Client: The target is a CUB domain-containing protein: MSVFSIGSEFCFRNFTSPSGVIESPGFPDKYPHNLECSYIIITPPHMDVTLTFLTFDLENDPLLSGEGDCKYDWLDVWDGLPQVGPLIGRYCGTKIPPEIKSSSGLLSLSFHTDMAVAKDGFSARYNMTHKEVSDSK

The starting nanobody, numbered sequentially like the target, is: QVQLVESGGGLVQPGGSLRLSCAASGFILSKYDVNWYRQVPGQGLEWVTSIDKDGDTEYADSVKGRFTVSRDNPKSTVSLQMNSLKPEDTGVYYCMAINYEKEGDVHWGQGTQVTVSS

Folding the sequences together gives this model.
Amino acid sequence: MSVFSIGSEFCFRNFTSPSGVIESPGFPDKYPHNLECSYIIITPPHMDVTLTFLTFDLENDPLLSGEGDCKYDWLDVWDGLPQVGPLIGRYCGTKIPPEIKSSSGLLSLSFHTDMAVAKDGFSARYNMTHKEVSDSK
Amino acid sequence: QVQLVESGGGLVQPGGSLRLSCAASGFILSKYDVNWYRQVPGQGLEWVTSIDKDGDTEYADSVKGRFTVSRDNPKSTVSLQMNSLKPEDTGVYYCMAINYEKEGDVHWGQGTQVTVSS
């Protein structure tokens, strides 16, 4: 078994409560350099999860303005396990990411920071709600 | 050493059967609900079935009547019997054990490949 990550436990968290807040390390202070953090929200099968960002400020190159166009620090959101599920989006800069919904039972975040300038980070709230019986939204 | 390990995946013809196993070591599986998920490359993760610590089961509509989950707490295992397999059942199957009495107490397996193809 090749394992690892005897990495910091504060950078890997499973979230199992019906609602909660996920924050960058050090929030509301600036996040540390050289992070690789994973956050996995595990949702029971009869529920959906919604992730709503409350604050968001990650370093990016100000000349890059396209979605997913991140150079220094970023937060990836996956529909599934980190690096395994489809990437829903890669976010950086100061624009608050859109609300994200998932029905697959897992929603995960991967937070990457480099050696350079750190910013105030992010705070997001998630809530689980029962899947609707009708398809009206 | 704490781990959760899947086994039993493989290649099978449509209409065939497989039995997957999810074995725990280093923790007491009887305290945990166990879920099976599957993932086809390029698609989102799909919940397949769960069995709670009391033995109550739940299934995704796509597998009801074909798949059966069971647990054997003395052997620290959960099994997924998959019958009448279809090509759309192809994917990597993951088991996950979760203890709702302690926030964040979750163990993930590494996945086992199931391929349904002639």
């Amino acid at each position: 078994m090749s394992v690892f990550s005897i990495g910091s436990e504060f950078c890997f968290r499973n979230f199992t409560s019906p609602s909660g807040v996920i924050e960058s390390p050090g929030f509301p202070d600036k996040y540390p350099h050289n992070l690789e953090c994973s956050y996995i929200i595990i949702t029971p099968p009869h529920m959906d999860v919604t992730l709503t960002f409350l604050t968001f400020d990650l370093e990016n190159d100000p000349l890059l303005s396209g979605e997913g166009d991140c150079k220094y620090d970023w937060l990836d959101v996956w529909d599934g396990l980190p690096q395994v599920g489809p990437l829903i989006g890669r976010y950086c800069g100061t624009k608050i990411p859109p609300e994200i919904k998932s029905s697959s039972g897992l929603l995960s975040l991967s937070f990457h920071t480099d050696m350079a300038v750190a910013k105030d980070g992010f705070s997001a709230r998630y809530n689980m709600t029962h899947k609707e019986v009708s398809d009206s939204k | 050493q704490v781990q959760l390990v899947e086994s039993g995946g493989g290649l099978v013809q449509p209409g065939g059967s497989l039995r997957l196993s999810c074995a725990a070591s280093g923790f007491i599986l009887s305290k945990y609900d166990v879920n099976w998920y599957r993932q086809v490359p390029g698609q989102g993760l799909e919940w397949v079935t769960s069995i709670d610590k009391d033995g109550d089961t739940e299934y995704a509509d796509s597998v009801k009547g074909r798949f059966t989950v069971s647990r054997d707490n003395p052997k620290s295992t959960v099994s997924l019997q998959m019958n009448s397999l279809k090509p759309e059942d192809t994917g990597v199957y993951y088991c996950m054990a979760i203890n709702y009495e302690k926030e964040g107490d979750v163990h993930w397996g590494q996945g086992t490949q199931v391929t349904v193809s002639s």

Consultant: Nothing here is measured; all structures and outcomes are predictions.

Client: Does G104T+V106Y hurt binding?

Consultant: Yes, it is predicted to. In the starting design, our first template, the binder's CDR3 residue Gly104 hydrogen-bonds through its backbone to the target's Thr16, while Val106 rests against the target's Asn14 and Ile42. The candidate has no reliable pose. Either larger side chain might crowd the loop.

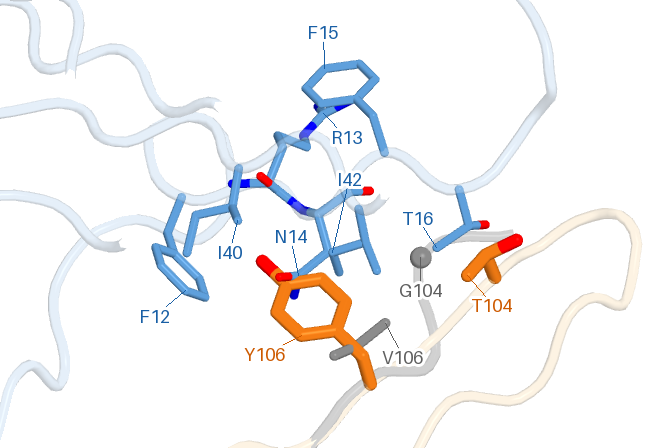
G104T+V106Y overlaid on the template's pose near target Asn14, Thr16 and Ile42, with old side chains gray, new ones orange and target residues blue. Each close-up shows one of several predicted models, with close polar atoms joined by dashes; a bond that most other predictions lack is treated as absent in the text.

Client: Is binding preserved with Y100H?

Consultant: Preserved and improved, the predictions say, so this becomes the template. Neither tyrosine nor histidine at this CDR3 position keeps steady contact with the target, leaving the gain unexplained.

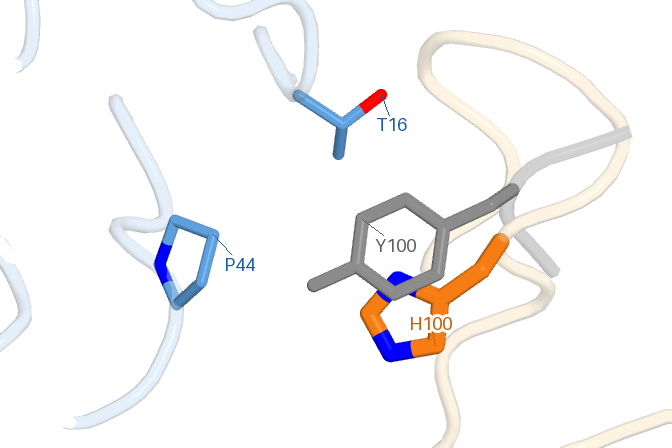
Y100H with target Thr16 and Pro44.

Client: Should I98L+V106I be avoided?

Consultant: Yes, predicted binding drops sharply. The template's Ile98 lies against the target's Thr16, and its Val106 against Asn14 and Ile42. Both edits keep the hydrophobic character, yet no dependable pose emerges, suggesting that shape and size matter here.

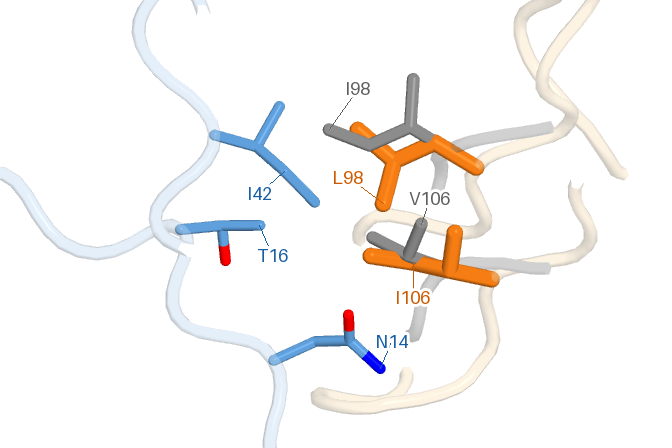
I98L+V106I with target Asn14, Thr16 and Ile42.

Client: Is G104A+V106E expected to increase affinity?

Consultant: No; a large decrease is expected, with the binder's placement uncertain. Alanine may restrict the backbone that bonds to the target's Thr16, and glutamate would put a charge beside its nonpolar Ile42. Either could be responsible.

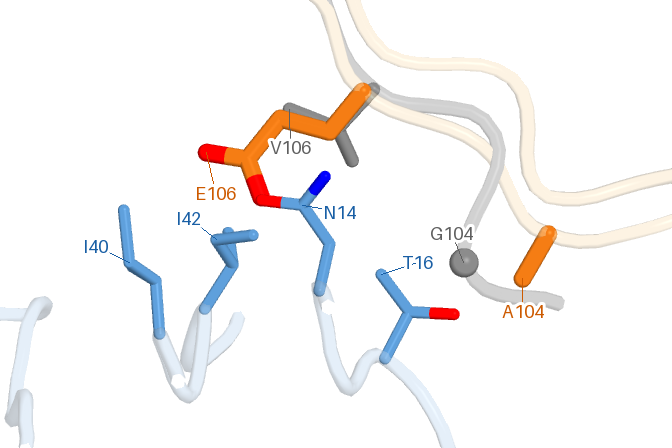
G104A+V106E overlaid on the template's pose near target Asn14, Thr16 and Ile42.

Client: Is the E58Y candidate worse at binding than the template?

Consultant: Yes, it is predicted to be worse. The binder's Glu58, in CDR2, only grazes the target's His46, and tyrosine finds no lasting contact. So small a change hardly explains the loss.

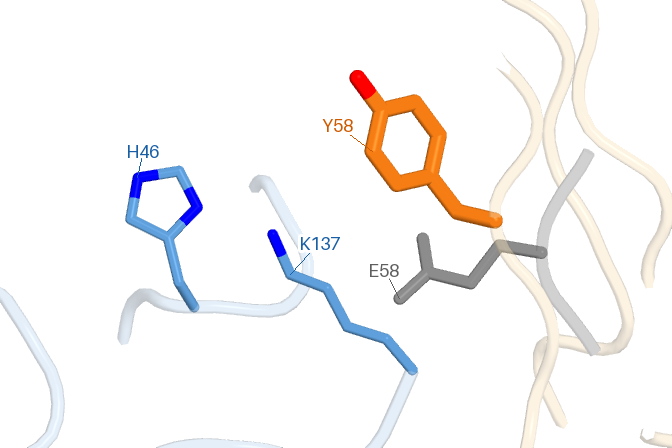
E58Y with target His46 and Lys137.

Client: How does V106A compare with the template in affinity?

Consultant: It outperforms the template in the predictions and replaces it. Alanine gives up valine's contact with the target's Ile42, but still touches Asn14 and adds a backbone hydrogen bond to it. The binder's Met96 now meets Ile42. A smaller side chain probably lets the backbone approach the target's strand, which would fit the poorer candidates with tyrosine, isoleucine or glutamate here.

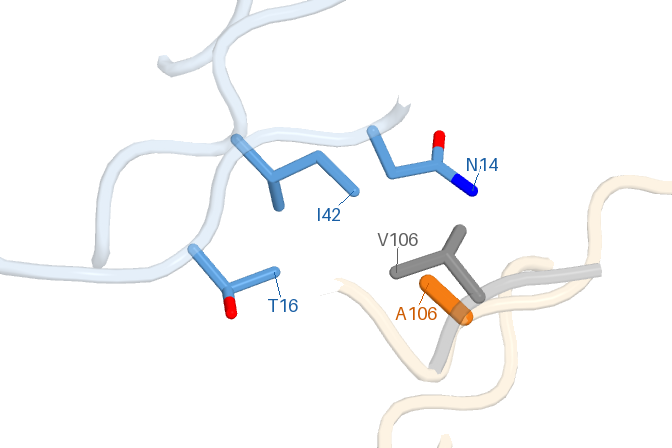
V106A with target Asn14, Thr16 and Ile42.

Client: Does I98V hurt binding?

Consultant: Yes, predicted binding weakens. Valine still touches the target's Thr16, and the binder's framework Tyr37 gains contact with the target's Leu106. However, the binder's Glu103 loses a hydrogen bond to Thr16 and its packing against Thr16 and Ser17, which may be the cost.

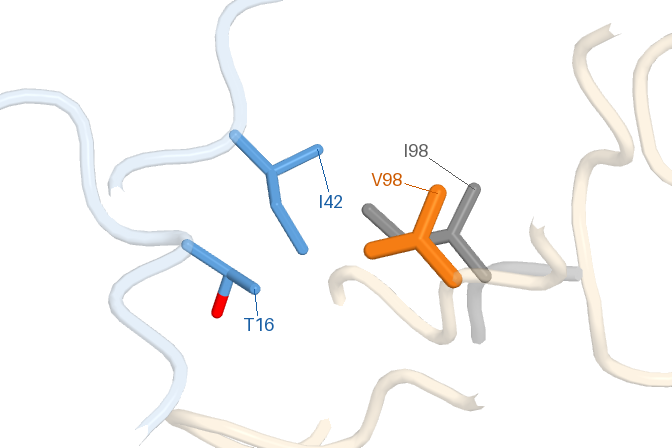
I98V with target Thr16 and Ile42.

Client: Is binding preserved with I98V+E103Q?

Consultant: It is predicted to improve, and both edits enter the template. The binder shifts, with Val98 reaching the target's Ile42 as well as Thr16. Gln103 keeps glutamate's hydrogen bonds to the backbone of the target's Thr16 and Ser17, loses those to their side chains, and now lies against Phe15 and bonds to Tyr126. Its own backbone also bonds to Ser17.

The binder's Asn99 gains a backbone bond to Thr16, while Ala106 loses its bond to Asn14. Since I98V alone scores below the template, E103Q appears to drive the gain, at least alongside valine. A neutral amide, able to donate and accept hydrogen bonds, may suit this partly aromatic site better than a charge.

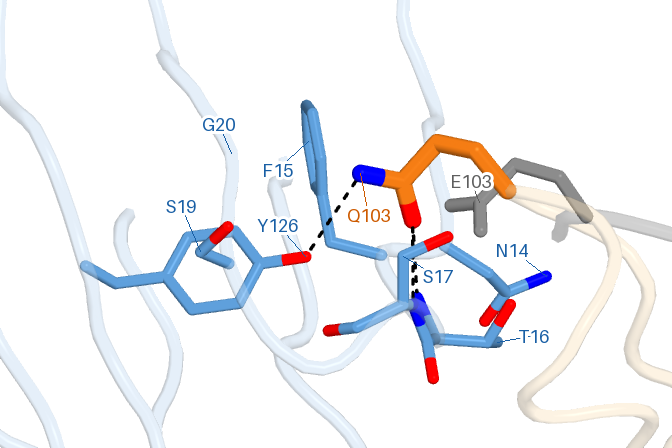
E103Q with target Phe15, Thr16, Ser17 and Tyr126.

Client: Should H100Q be avoided?

Consultant: Yes, computed binding falls steeply. In the current template, His100 hydrogen-bonds to the backbone of the target's Thr16 and nestles against Ile42, Thr43 and Pro44. Glutamine merely brushes Thr16 and Pro44. It is polar too, but presumably cannot match the fit of a compact, flat ring.

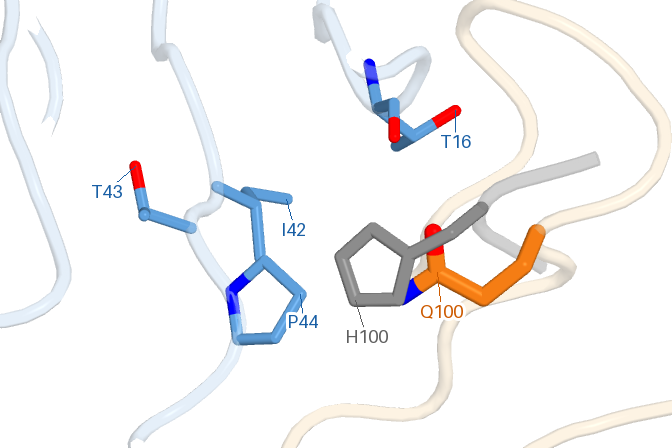
H100Q with target Thr16, Ile42, Thr43 and Pro44.

Client: Is H100S expected to increase affinity?

Consultant: No; a large decrease is expected. Serine, probably too short, holds none of histidine's contacts. The binder moves, its Val98 leaving the target's Thr16 and its Tyr37 and Leu45 leaving Leu106 and Leu81, respectively. New backbone bonds to the target's Asn14 apparently do not compensate.

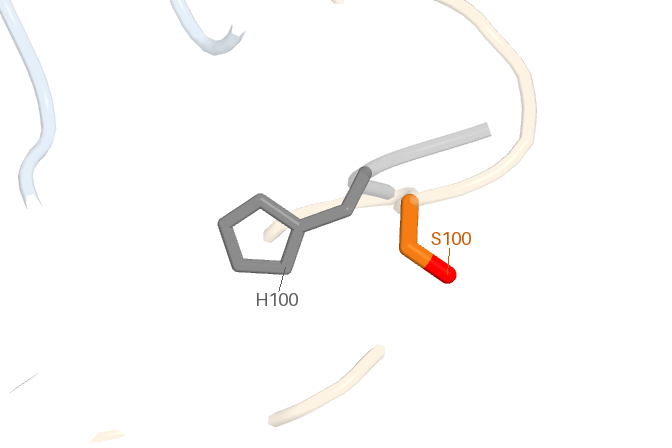
H100S with the old binder overlaid on the new pose, and no target residue near enough to draw.

Client: Is the G104S+D105E candidate worse at binding than the template?

Consultant: Yes, far worse by prediction, and without a convincing pose. The template's Gly104 and Asp105 both bond to the target's Thr16 through their backbones. Even modest side-chain changes may disturb the loop shape that aligns those bonds.

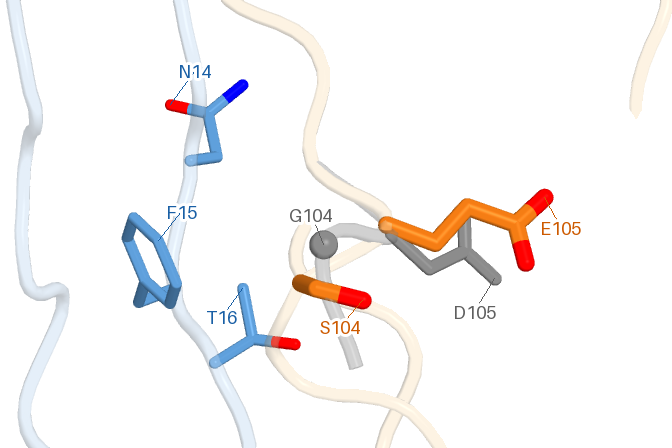
G104S+D105E overlaid on the template's pose near target Asn14, Phe15 and Thr16.

Client: How does S50M+G104K compare with the template in affinity?

Consultant: It falls far short in the predictions, with no trustworthy pose. The template's Ser50, in CDR2, scarcely reaches the target's Pro45. Replacing Gly104, which bonds to the target's Thr16, with a long, charged lysine seems the likelier problem, but methionine cannot be cleared.

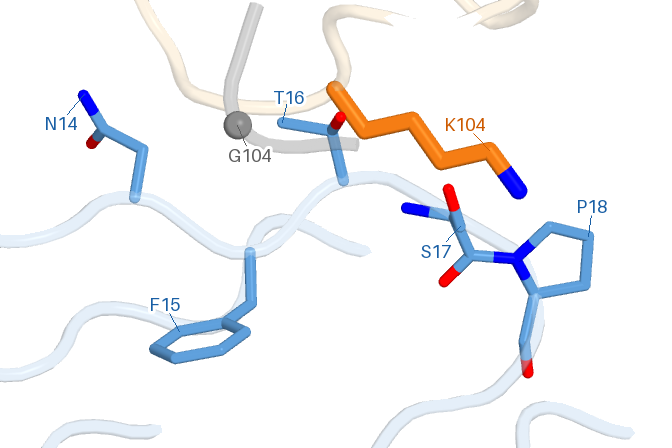
G104K overlaid on the template's pose near target Asn14, Thr16 and Ser17.

Client: Does N99G+G104L hurt binding?

Consultant: Yes, severely in the modelling, which settles on no clear pose. Both original residues make backbone bonds to the target's Thr16. Glycine at 99 could loosen the loop, while leucine at 104 could crowd it.

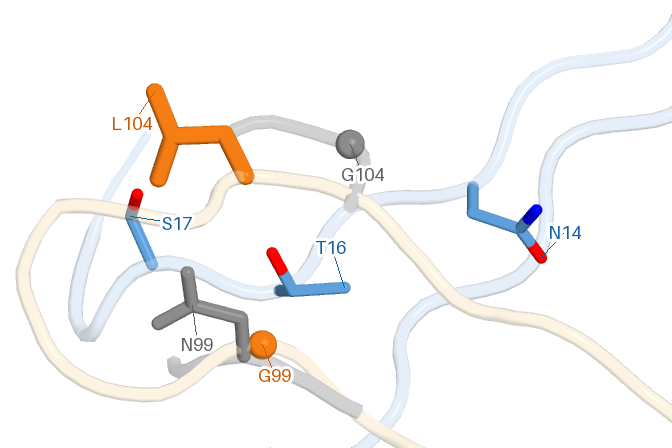
N99G+G104L overlaid on the template's pose near target Asn14, Thr16 and Ser17.

Client: Is binding preserved with N99Y+D105S?

Consultant: No, it is predicted to be greatly reduced, and the pose is uncertain. The binder's Asn99 and Asp105 bond to the target's Thr16 by their backbones, but such short polar side chains often brace a loop internally. Losing that support is one possible cause.

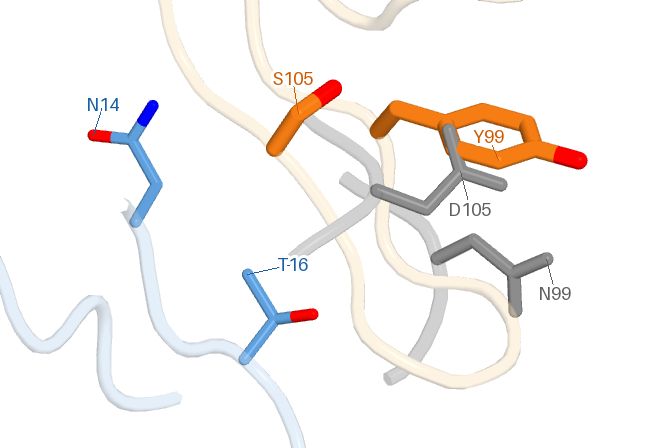
N99Y+D105S with target Asn14 and Thr16.

Client: Should Q103F be avoided?

Consultant: Yes, predicted binding drops sharply, and no reliable pose remains. Phenylalanine might seem a match for the target's Phe15 and Tyr126, but its ring cannot make glutamine's hydrogen bonds to Tyr126 or the Thr16 and Ser17 backbone. The site seems to need a polar tip.

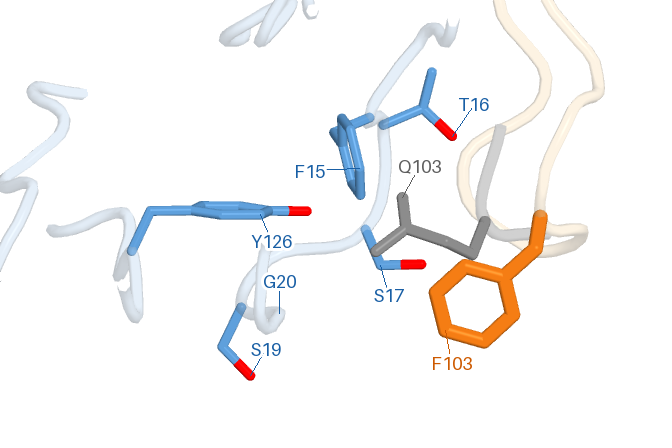
Q103F overlaid on the template's pose near target Phe15, Thr16, Ser17 and Tyr126.

Client: Is H100Y+Q103E expected to increase affinity?

Consultant: No; a large decrease is expected from restoring these starting residues. Tyr100 touches the target's Thr16 and Pro44 but lacks histidine's hydrogen bond. Glu103 bonds to Thr16 and Ser17 but misses Phe15 and Tyr126. The binder's Val98 also loses its packing, and Asn99 its backbone bond. This agrees with the earlier gains, without showing which reversal costs more.

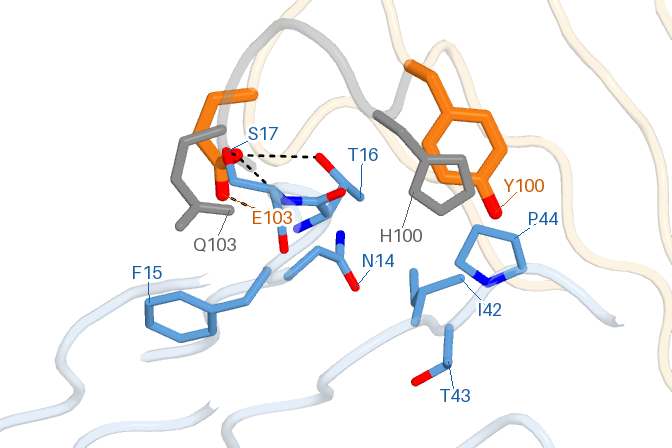
H100Y+Q103E with target Phe15, Thr16, Ser17 and Pro44.

Client: Is the Q103L+G104S candidate worse at binding than the template?

Consultant: Yes, it is predicted to be much worse, with no well-defined pose. Leucine cannot supply glutamine's side-chain hydrogen bonds, and serine may constrain the glycine backbone beside the target's Thr16. Their effects cannot be separated.

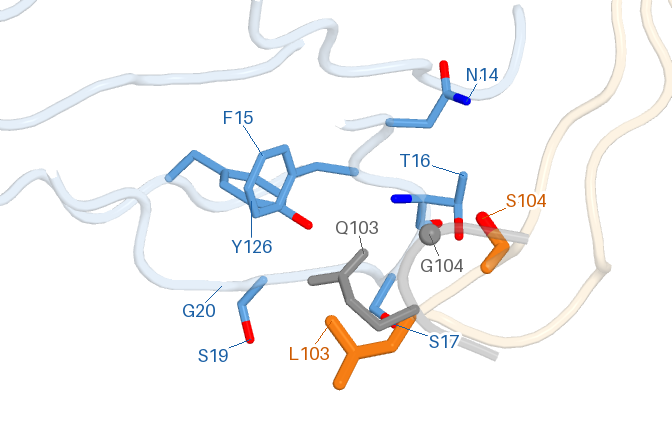
Q103L+G104S overlaid on the template's pose near target Phe15, Thr16, Ser17 and Tyr126.

Client: How does E58Y+M96V compare with the template in affinity?

Consultant: It is predicted to outperform the template, and both edits are kept. Tyr58 lies against the target's Pro45, as Glu58 does by this stage. At the base of CDR3, Val96 only skims the target's Ile42, where methionine packs, and the binder's His100 loses that contact too. These changes do not explain the gain. Aromatic rings often suit proline, but E58Y alone hurts an earlier template, so neither edit can take sole credit.

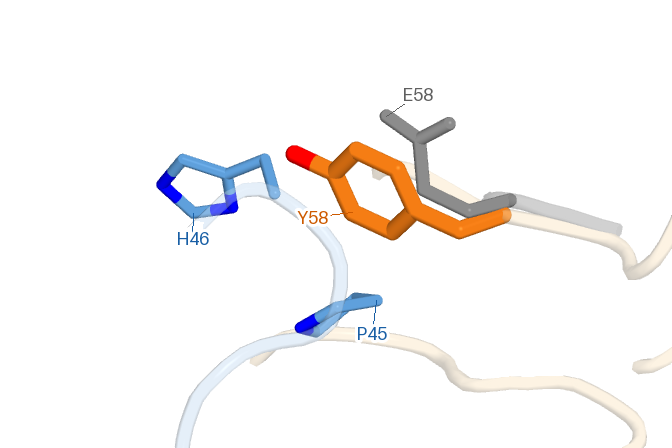
E58Y with target Pro45 and His46.

Client: Which design is best overall?

Consultant: That last candidate, carrying E58Y+M96V+I98V+Y100H+E103Q+V106A. Its interface is confidently modelled, and its predicted binding is far better than the starting design's: QVQLVESGGGLVQPGGSLRLSCAASGFILSKYDVNWYRQVPGQGLEWVTSIDKDGDTYYADSVKGRFTVSRDNPKSTVSLQMNSLKPEDTGVYYCVAVNHEKQGDAHWGQGTQVTVSS

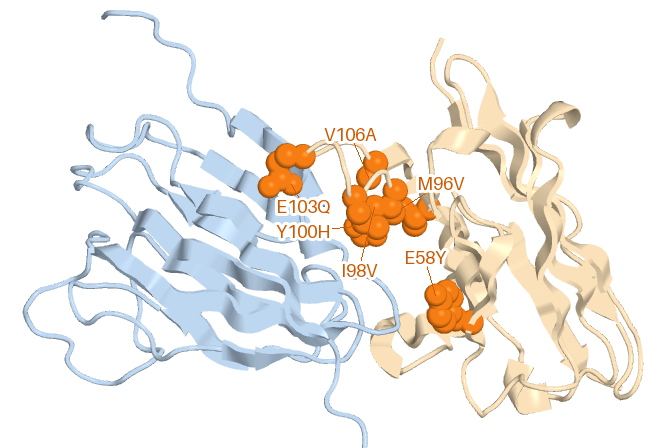
The final complex, with the target pale blue, the binder pale orange and the side chains that differ from the start as orange spheres.

Client: What does this target want from a binder?

Consultant: The predictions favor a CDR3 wrapped around the target's Thr16, offering backbone hydrogen bonds from binder positions 99 and 102 through 105. They favor histidine at 100, against the target's Thr43 and Pro44, and glutamine at 103, reaching its Phe15, Ser17 and Tyr126. Small nonpolar residues suit the flanks: alanine at 106, and valine at 98 when paired with Gln103.

Around this loop, the binder's framework Tyr37, Gln39, Leu45 and Trp108 cover a hydrophobic patch formed by the target's Phe12, Ile42, Leu81, Val84 and Leu106, while its Trp47, Ser50 and Tyr58 meet Pro45. These framework residues go unvaried, and Tyr58 is favored only in company with Val96.

The predictions argue against replacing His100, putting hydrophobic residues at 103, or adding bulk at 106. They also favor leaving Gly104, Asn99 and Asp105 alone: every candidate altering them fares worse, although always with a second edit present.